# Redesigning a minibinder for a DUF7674 domain protein

Our target is a DUF7674 domain-containing protein from Microbacteriaceae.

Target sequence: MRAWGGRTITKANFVLQLTQAVPEVESTVSEHLADYDELLVHLLMADLLRYATAAFADGRRDVTDRLLRFVDDSPAQGDSHIENAVSVSFVENFGAGKGETPAFLATWPDGLRADLKSQQDWRAT

Starting binder: MKKELSKEERELFAKAFEEFLDELKEFERAHKDVKDEVAEEDLDEAERMLKKAKKKLKNKEIDKDKPYQVIRVFRRILRYAERQLKEALQ

The predicted pose of the binder on its target:
């Protein structure tokens, strides 16, 4: 698989790109910025995992799917900081929260599920 | 079922964040020759995260389960940086 178009998602435009794809998380983003006075991408990714988990549990499948697709697309379209935040703070963080079930995991795009399996295999060694 | 943090819990978290900041500084000093090759932007973010979370705790502006989240994310960032360092030195 080849990355095209270079880096189109950056820390500078991440919030804009995210809220364009998933307007429903605007309050989550606003709360994060109020808490920390800047975008801290790793912490926001952890909040997005919690949001997606809750949205799935509430039956909001279209919101959940759009958020998961945005997060899955971000590594290919982002710089190394965005890529690392997805892997470290969204994917690796799975399993720590209530409602992070096999049924929810079954809805994850292939890229995110492959990353999670790779991290789980690493931890098992 | 969230609960507000006690004064004792806030003090313990603030102390933990100070210890994590010291750990981060030691990691960066020990690896300064390859620092630009190992997650510099992610490590800078971890430092700001810890400093801001400590300040917000002291002002009672974050509470409940947020300090636990900061701890988990910090530890994953540092573990990731350690992994990148091992790969860069091979």
């Amino acid at each position: 698989m080849r990355a095209w178009g270079g880096r189109t998602i950056t820390k500078a435009n991440f919030v804009l790109q995210l809220t364009q794809a998933v307007p429903e998380v605007e309050s989550t983003v606003s709360e994060h910025l109020a808490d920390y006075d800047e975008l801290l991408v790793h912490l926001l990714m952890a909040d997005l995992l919690r949001y997606a988990t809750a949205a799935f549990a509430d039956g909001r499948r279209d919101v959940t799917d759009r958020l998961l697709r945005f997060v899955d697309d971000s590594p290919a379209q982002g710089d190394s900081h965005i890529e690392n935040a997805v892997s470290v703070s969204f994917v690796e963080n799975f399993g720590a929260g209530k409602g992070e079930t096999p049924a929810f995991l079954a809805t994850w795009p292939d890229g995110l599920r492959a990353d999670l399996k790779s991290q789980q295999d690493w931890r098992a060694t | 079922m969230k609960k507000e943090l006690s004064k004792e819990e806030r003090e313990l978290f603030a102390k933990a964040f100070e210890e994590f900041l010291d750990e981060l500084k030691e990691f960066e000093r020990a690896h300064k020759d390859v620092k630009d090759e190992v997650a510099e932007e992610d490590l800078d973010e971890a430092e700001r995260m810890l400093k801001k979370a400590k300040k917000k705790l002291k002002n009672k502006e974050i509470d409940k389960d947020k300090p636990y989240q900061v701890i988990r994310v910090f530890r994953r960032i540092l573990r990731y940086a350690e992994r990148q360092l091992k790969e860069a030195l091979q």

Every structure and binding outcome here is a computed prediction, not a measurement.

## Step 1: Gln69Glu

We begin with Gln69Glu in the binder's third helix, and predicted binding is about the same. Glutamine hydrogen-bonds to the target's Asp47, Arg50 and Leu43 backbone. Glutamate trades those bonds for a salt bridge to Arg50 but puts a negative charge beside Asp47, so gain and cost may cancel. The starting design remains the parent, our best so far.

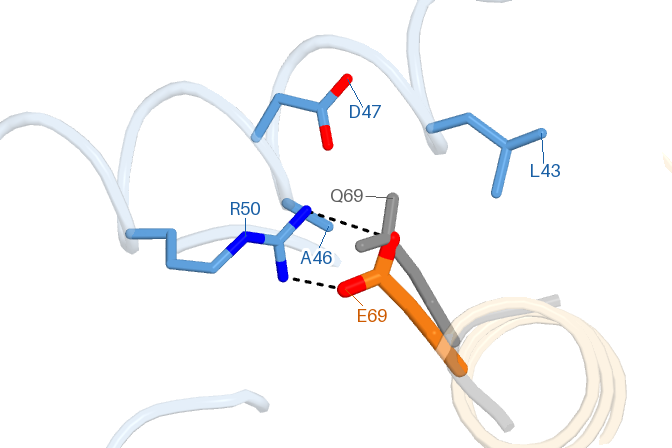
Gln69Glu near the target's Leu43, Ala46, Asp47 and Arg50, with the old side chain gray, the new one orange and target residues blue. Here and below, any dashes link polar atoms that lie close in one sampled model; the text follows the consensus of the predictions, so the two can differ.

## Step 2: Glu45Asp and Met49Leu

With Glu45Asp and Met49Leu in helix 2, we expect a much weaker binder. The parent's Glu45 pairs with the target's Lys11 and hydrogen-bonds to His81 and the backbone of Val41 and His42. The shorter aspartate still bonds to the histidines but misses the lysine and the backbone. Leu49 only grazes the target's Leu43, where methionine rested. Both losses may matter, and we keep neither mutation.

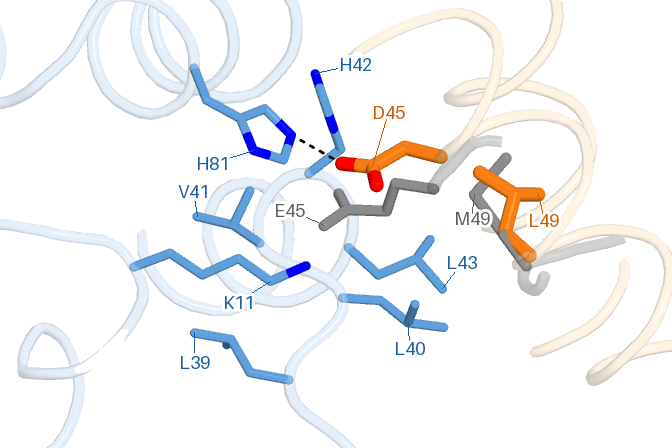
Glu45Asp and Met49Leu with the target's Lys11, Leu39 to Leu43, and His81.

## Step 3: Glu45His and Val73Ile

Glu45His with Val73Ile is also expected to be a far weaker binder. His45 retains the backbone hydrogen bonds but loses the salt bridge to the target's Lys11 and the bond to His81. In helix 3, Ile73 touches the target's His42 and Leu43 just as valine does. That points toward position 45, though extra bulk at 73 could contribute. The parent stays.

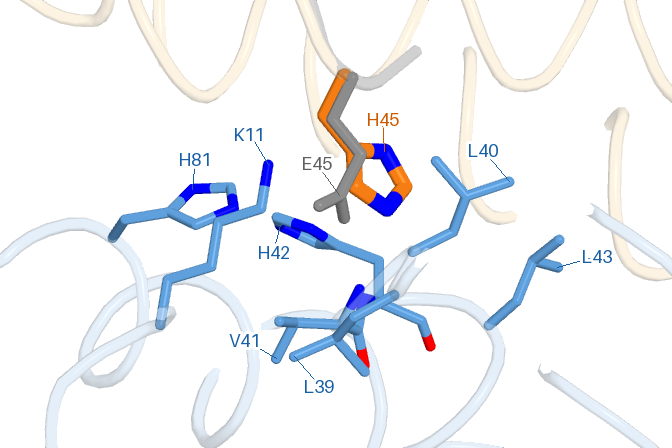
Glu45His beside the target's Lys11, Val41, His42 and His81.

## Step 4: Gln69Glu and Arg79Met

Combining Gln69Glu with Arg79Met leaves predicted binding essentially unchanged. Glu69 makes the same trade as before, and Met79, in helix 3, lies against the target's Trp122 as arginine does. This contact apparently needs no charge. We carry neither forward.

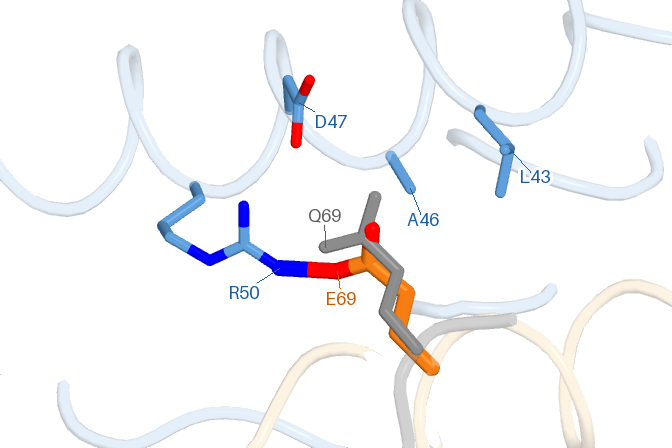
Gln69Glu with the target's Leu43, Ala46, Asp47 and Arg50.

## Step 5: Glu41Val and Lys66Glu

Glu41Val and Lys66Glu give what should be a much weaker binder. In helix 2, valine gives up Glu41's hydrogen bond and packing with the target's His81, and the binder's neighboring Asp42 loses hydrogen bonds too. In helix 3, the charge reversal at 66 replaces a salt bridge to the target's Asp35 with a hydrogen bond to Tyr36. Either site could be responsible, and both mutations are dropped.

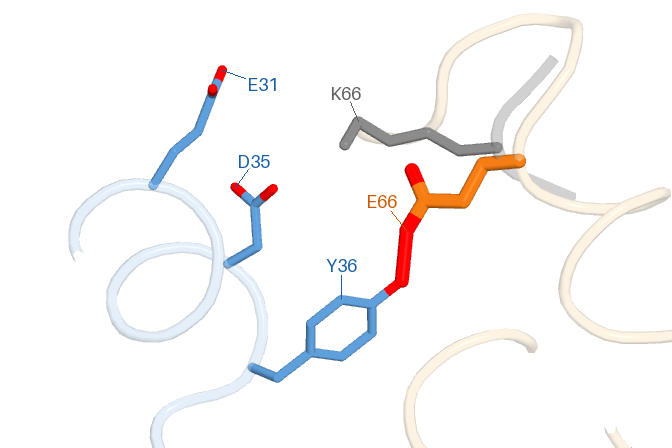
Lys66Glu near the target's Glu31, Asp35 and Tyr36.

## Step 6: Glu41Arg and Asp42Tyr

For Glu41Arg with Asp42Tyr, the prediction is again a far weaker binder. Arg41 touches the target's His81 without hydrogen-bonding to it, while Tyr42 holds on to the target's Asn84 but loses aspartate's bond to His42. Swapping acids for bulky residues probably suits this histidine patch poorly, and we stay with the parent.

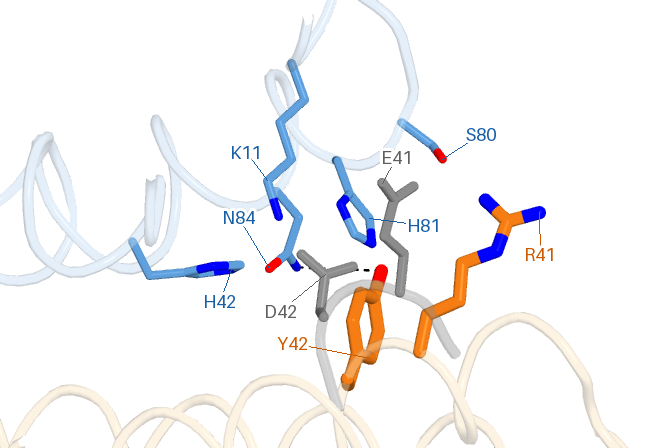
Glu41Arg and Asp42Tyr by the target's His42, His81 and Asn84.

## Step 7: Arg76Gly

Arg76Gly, in helix 3, is expected to be a stronger binder. Arginine lies against the target's Glu92 and Asn93 and hydrogen-bonds to the latter, whereas glycine only brushes Val88 and Glu92. Those contacts don't explain the gain. Perhaps removing arginine lets the helix settle, since the binder's Gln69 now lies against the target's Leu43 and its Lys66 switches from Asp35 to Asp47. This is our new parent.

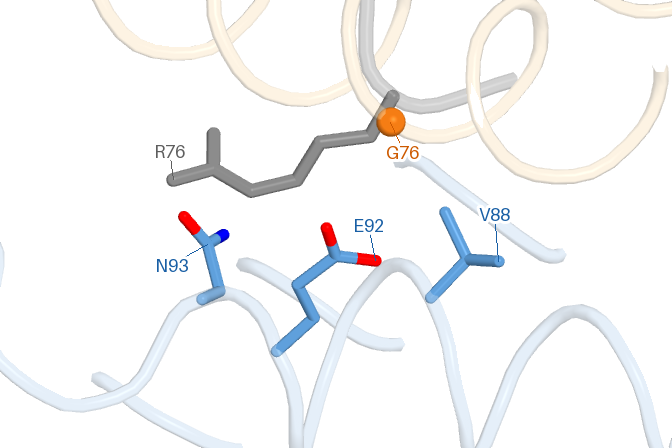
Arg76Gly facing the target's Val88, Glu92 and Asn93.

## Step 8: Glu41Asp and Asp65Asn

With Glu41Asp and Asp65Asn, we expect neither a stronger nor a weaker binder. Asp41 keeps the negative charge and the packing against the target's His81, though not the hydrogen bond. Position 65, in helix 3, merely loses a faint contact with the target's Arg50. The parent is unchanged.

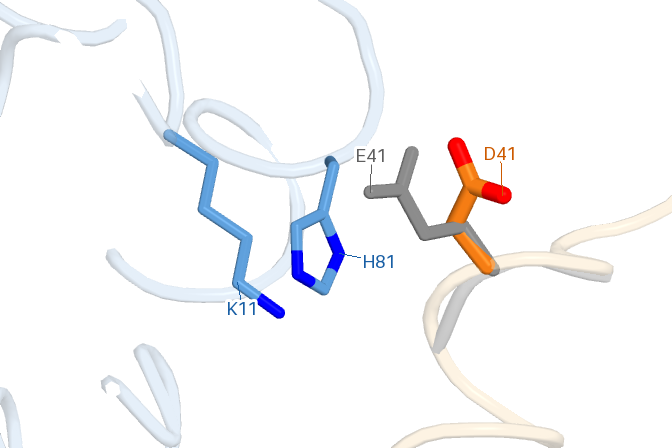
Glu41Asp near the target's Lys11 and His81.

## Step 9: His31Ala and Lys56Arg

A stronger binder is predicted for His31Ala with Lys56Arg. In helix 2, Arg56 keeps lysine's salt bridge to the target's Asp35 and its packing against Asp35 and Tyr36, and adds a hydrogen bond to the Asp35 backbone. Arginine's broad, donor-rich tip plausibly suits this site. Position 31, in helix 1, makes no lasting target contact either way, but alanine could help the fold, so we can't assign the credit. Both go forward.

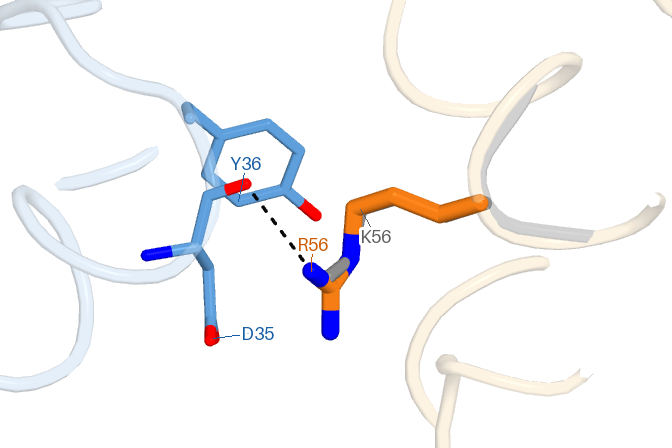
Lys56Arg beside the target's Asp35 and Tyr36.

## Step 10: Phe20His, Arg29Lys, Ala53Ser and Gly76Leu

Together, Phe20His, Arg29Lys, Ala53Ser and Gly76Leu are expected to make a stronger binder. Positions 20 and 29, in helix 1, stay off the interface. In helix 2, Ser53 turns a glancing contact with the target's Tyr36 into a hydrogen bond. Leu76 restores packing against the target's Glu92 and Asn93, and leucine generally supports a helix better than glycine. The binder's Lys2 also gains a salt bridge to the target's Glu31. We can't separate these effects, and all four mutations enter the parent.

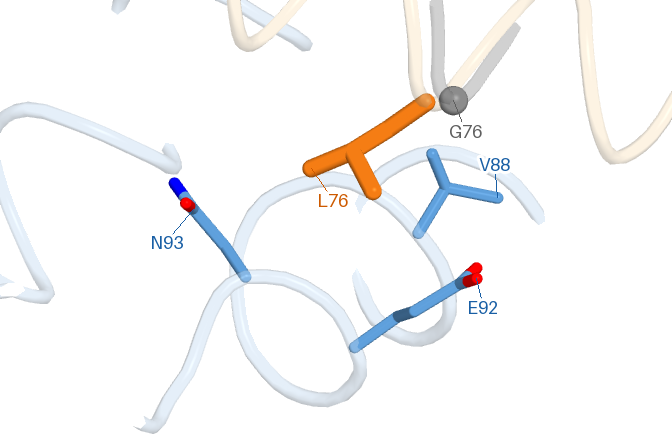
Gly76Leu facing the target's Val88, Glu92 and Asn93.

## Step 11: Asp63Phe

Asp63Phe alone yields a far weaker predicted binder. The aspartate sits in the loop before helix 3 and only skims the target's Arg50, yet with phenylalanine the binder has no reliable placement on the target. So faint a contact hardly explains this; the aspartate may help shape the loop. We keep Asp63.

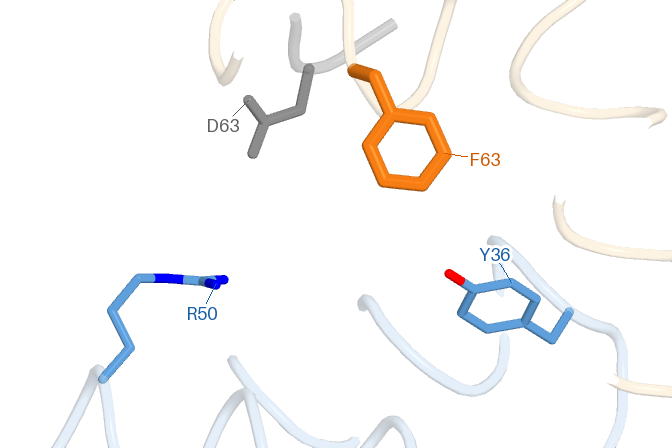
Asp63Phe near the target's Tyr36 and Arg50.

## Step 12: Lys52Trp and Ile77Thr

We expect Lys52Trp with Ile77Thr to be a much weaker binder. The parent's Lys52, in helix 2, pairs with the target's Glu38 and hydrogen-bonds to the Tyr36 backbone, while Ile77, in helix 3, rests on the target's His42. Tryptophan cannot form that salt bridge, and threonine offers less nonpolar surface. The modelled complex is too uncertain to tell us more, and we discard both.

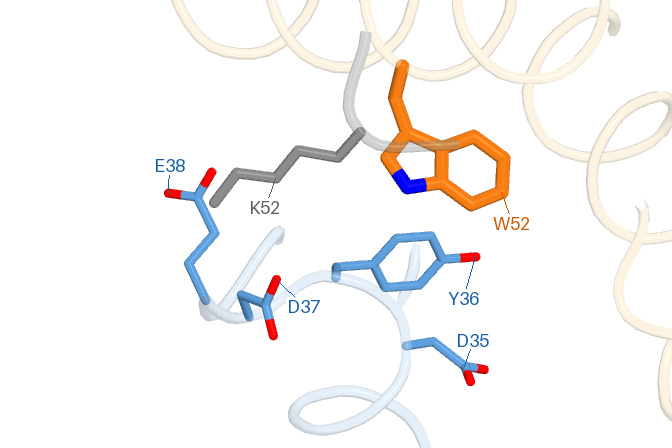
Lys52Trp by the target's Asp35, Tyr36, Asp37 and Glu38.

## Step 13: Glu41Tyr, Glu45Asp, Ser53Pro and Asp65Ala

Glu41Tyr, Glu45Asp, Ser53Pro and Asp65Ala likewise give a far weaker binder in the prediction. No dependable binding arrangement emerges, so we reason from the parent. Two acids facing the target's His81 are altered, and proline both removes the hydroxyl that bonds to the target's Tyr36 and may distort helix 2. Position 65 has little contact to lose. None is kept.

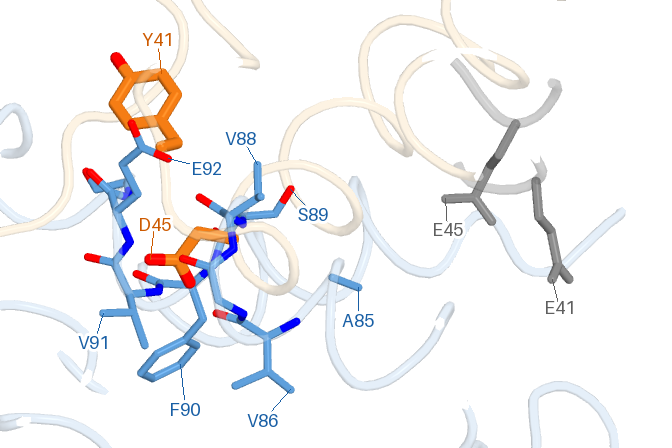
Glu41Tyr and Glu45Asp laid onto the parent's pose, with the target's Ala85 to Asn93 drawn.

## Step 14: Ser53Asn, Gln69Met, Ile77Pro and Arg79Phe

The variant with Ser53Asn, Gln69Met, Ile77Pro and Arg79Phe is expected to be a much weaker binder. Its position on the target is unresolved. In the parent, these residues contact the target's Tyr36, Asp47, His42 and Glu92, respectively. Methionine and phenylalanine cannot reproduce the polar bonds they replace, and proline may break helix 3, but no cause is isolated. The parent stands.

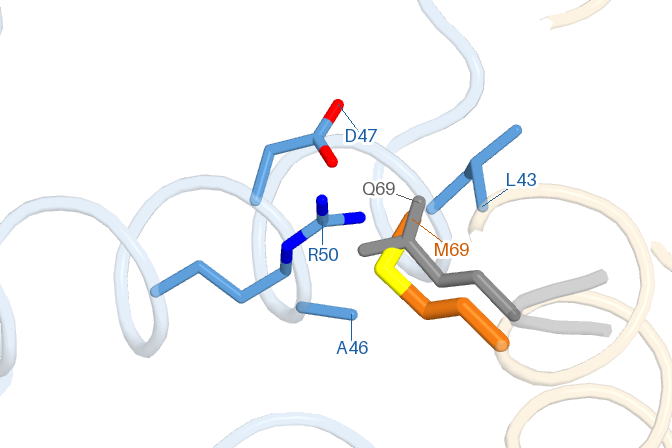
Gln69Met near the target's Leu43, Ala46, Asp47 and Arg50.

## Step 15: Arg48Ala, Lys52Leu, Lys66Phe and Arg79Gln

Predicted binding is far weaker with Arg48Ala, Lys52Leu, Lys66Phe and Arg79Gln. Positions 48 and 52 lose their salt bridges to the target's Glu38, position 66 to Asp47, and position 79 to Glu92. The binder shifts, with Ala48 touching the target's Leu40, Leu52 still against Tyr36 and Gln79 bonding to Asn84. These contacts seem a poor substitute for charge pairing on an acidic surface, and we drop the set.

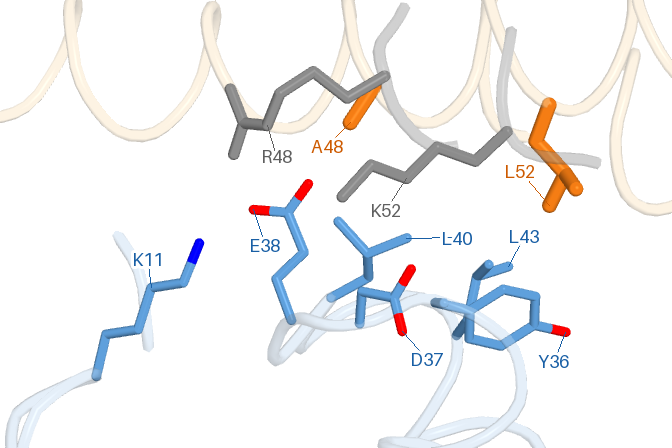
Arg48Ala and Lys52Leu near the target's Tyr36, Glu38 and Leu40.

## Step 16: Lys2Leu and Glu45Ile

Lys2Leu with Glu45Ile should be a much weaker binder. Near the binder's N-terminus, Leu2 loses the salt bridge to the target's Glu31. Ile45 still touches the target's Leu40 and His42 but makes none of glutamate's polar bonds. Given the earlier steps, position 45 is the likelier cause. Neither mutation is retained.

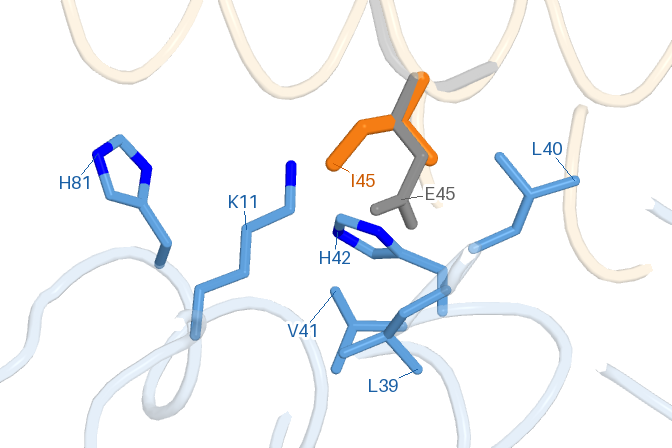
Glu45Ile beside the target's Lys11, Leu40, Val41, His42 and His81.

## Step 17: Tyr80Lys

Tyr80Lys, in helix 3, is expected to bind about as well as the parent. Lysine preserves tyrosine's contact with the target's Val88 and adds a hydrogen bond to Asn84, while the binder's Glu45 loses its salt bridge to Lys11. An aromatic ring seems unnecessary here, but with no gain we keep Tyr80.

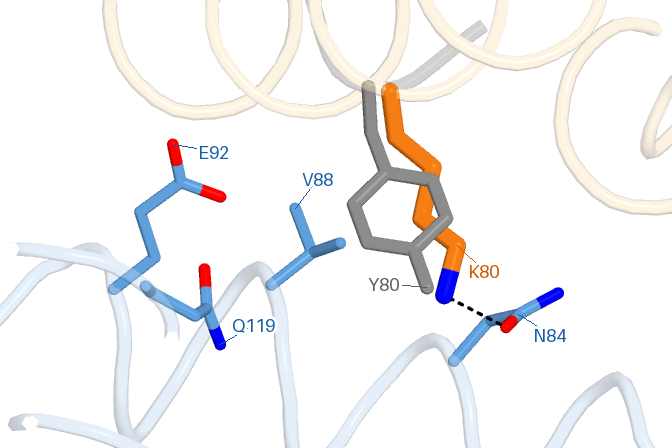
Tyr80Lys near the target's Asn84, Val88, Glu92 and Gln119.

## The resulting design

Our best design comes from step 10 and carries Phe20His, Arg29Lys, His31Ala, Ala53Ser, Lys56Arg and Arg76Leu. It is expected to be a much stronger binder than the starting design, and its interface is modelled with confidence.

Final binder: MKKELSKEERELFAKAFEEHLDELKEFEKAAKDVKDEVAEEDLDEAERMLKKSKKRLKNKEIDKDKPYQVIRVFRLILRYAERQLKEALQ

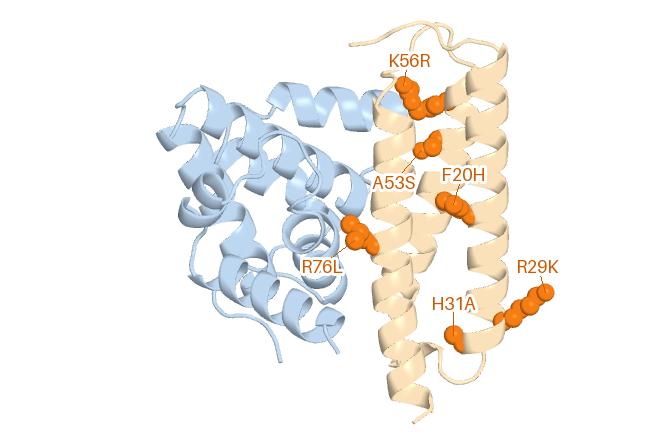
The final complex, with the target pale blue, the binder pale orange and side chains that differ from the start as orange spheres.

## What this target wants

The predictions favor acids at binder positions 41, 42 and 45, facing the target's His42 and His81. Glu45 looks especially important because it reaches both the target's backbone and its side chains. Every variant replacing it is predicted to be far weaker, though each carries other mutations too. Position 41 accepts aspartate.

They also favor positive charges opposite the target's acids: binder Arg48 and Lys52 at Glu38, Arg56 at Asp35, and Lys66 at Asp47. The binder's Met49, Val70, Val73 and Ile77 supply nonpolar cover for the target's Leu40, His42 and Leu43. The best design also has a small hydrogen-bonding serine at 53 and leucine at 76, where even glycine is preferred to arginine. Positions 69, 79 and 80 tolerate some substitutions.

Finally, the predictions argue against stripping out several salt bridges, putting bulky residues in place of the acids facing the histidines, and introducing proline into the contact helices. They also favor leaving the loop's Asp63 alone, however little of the target it touches.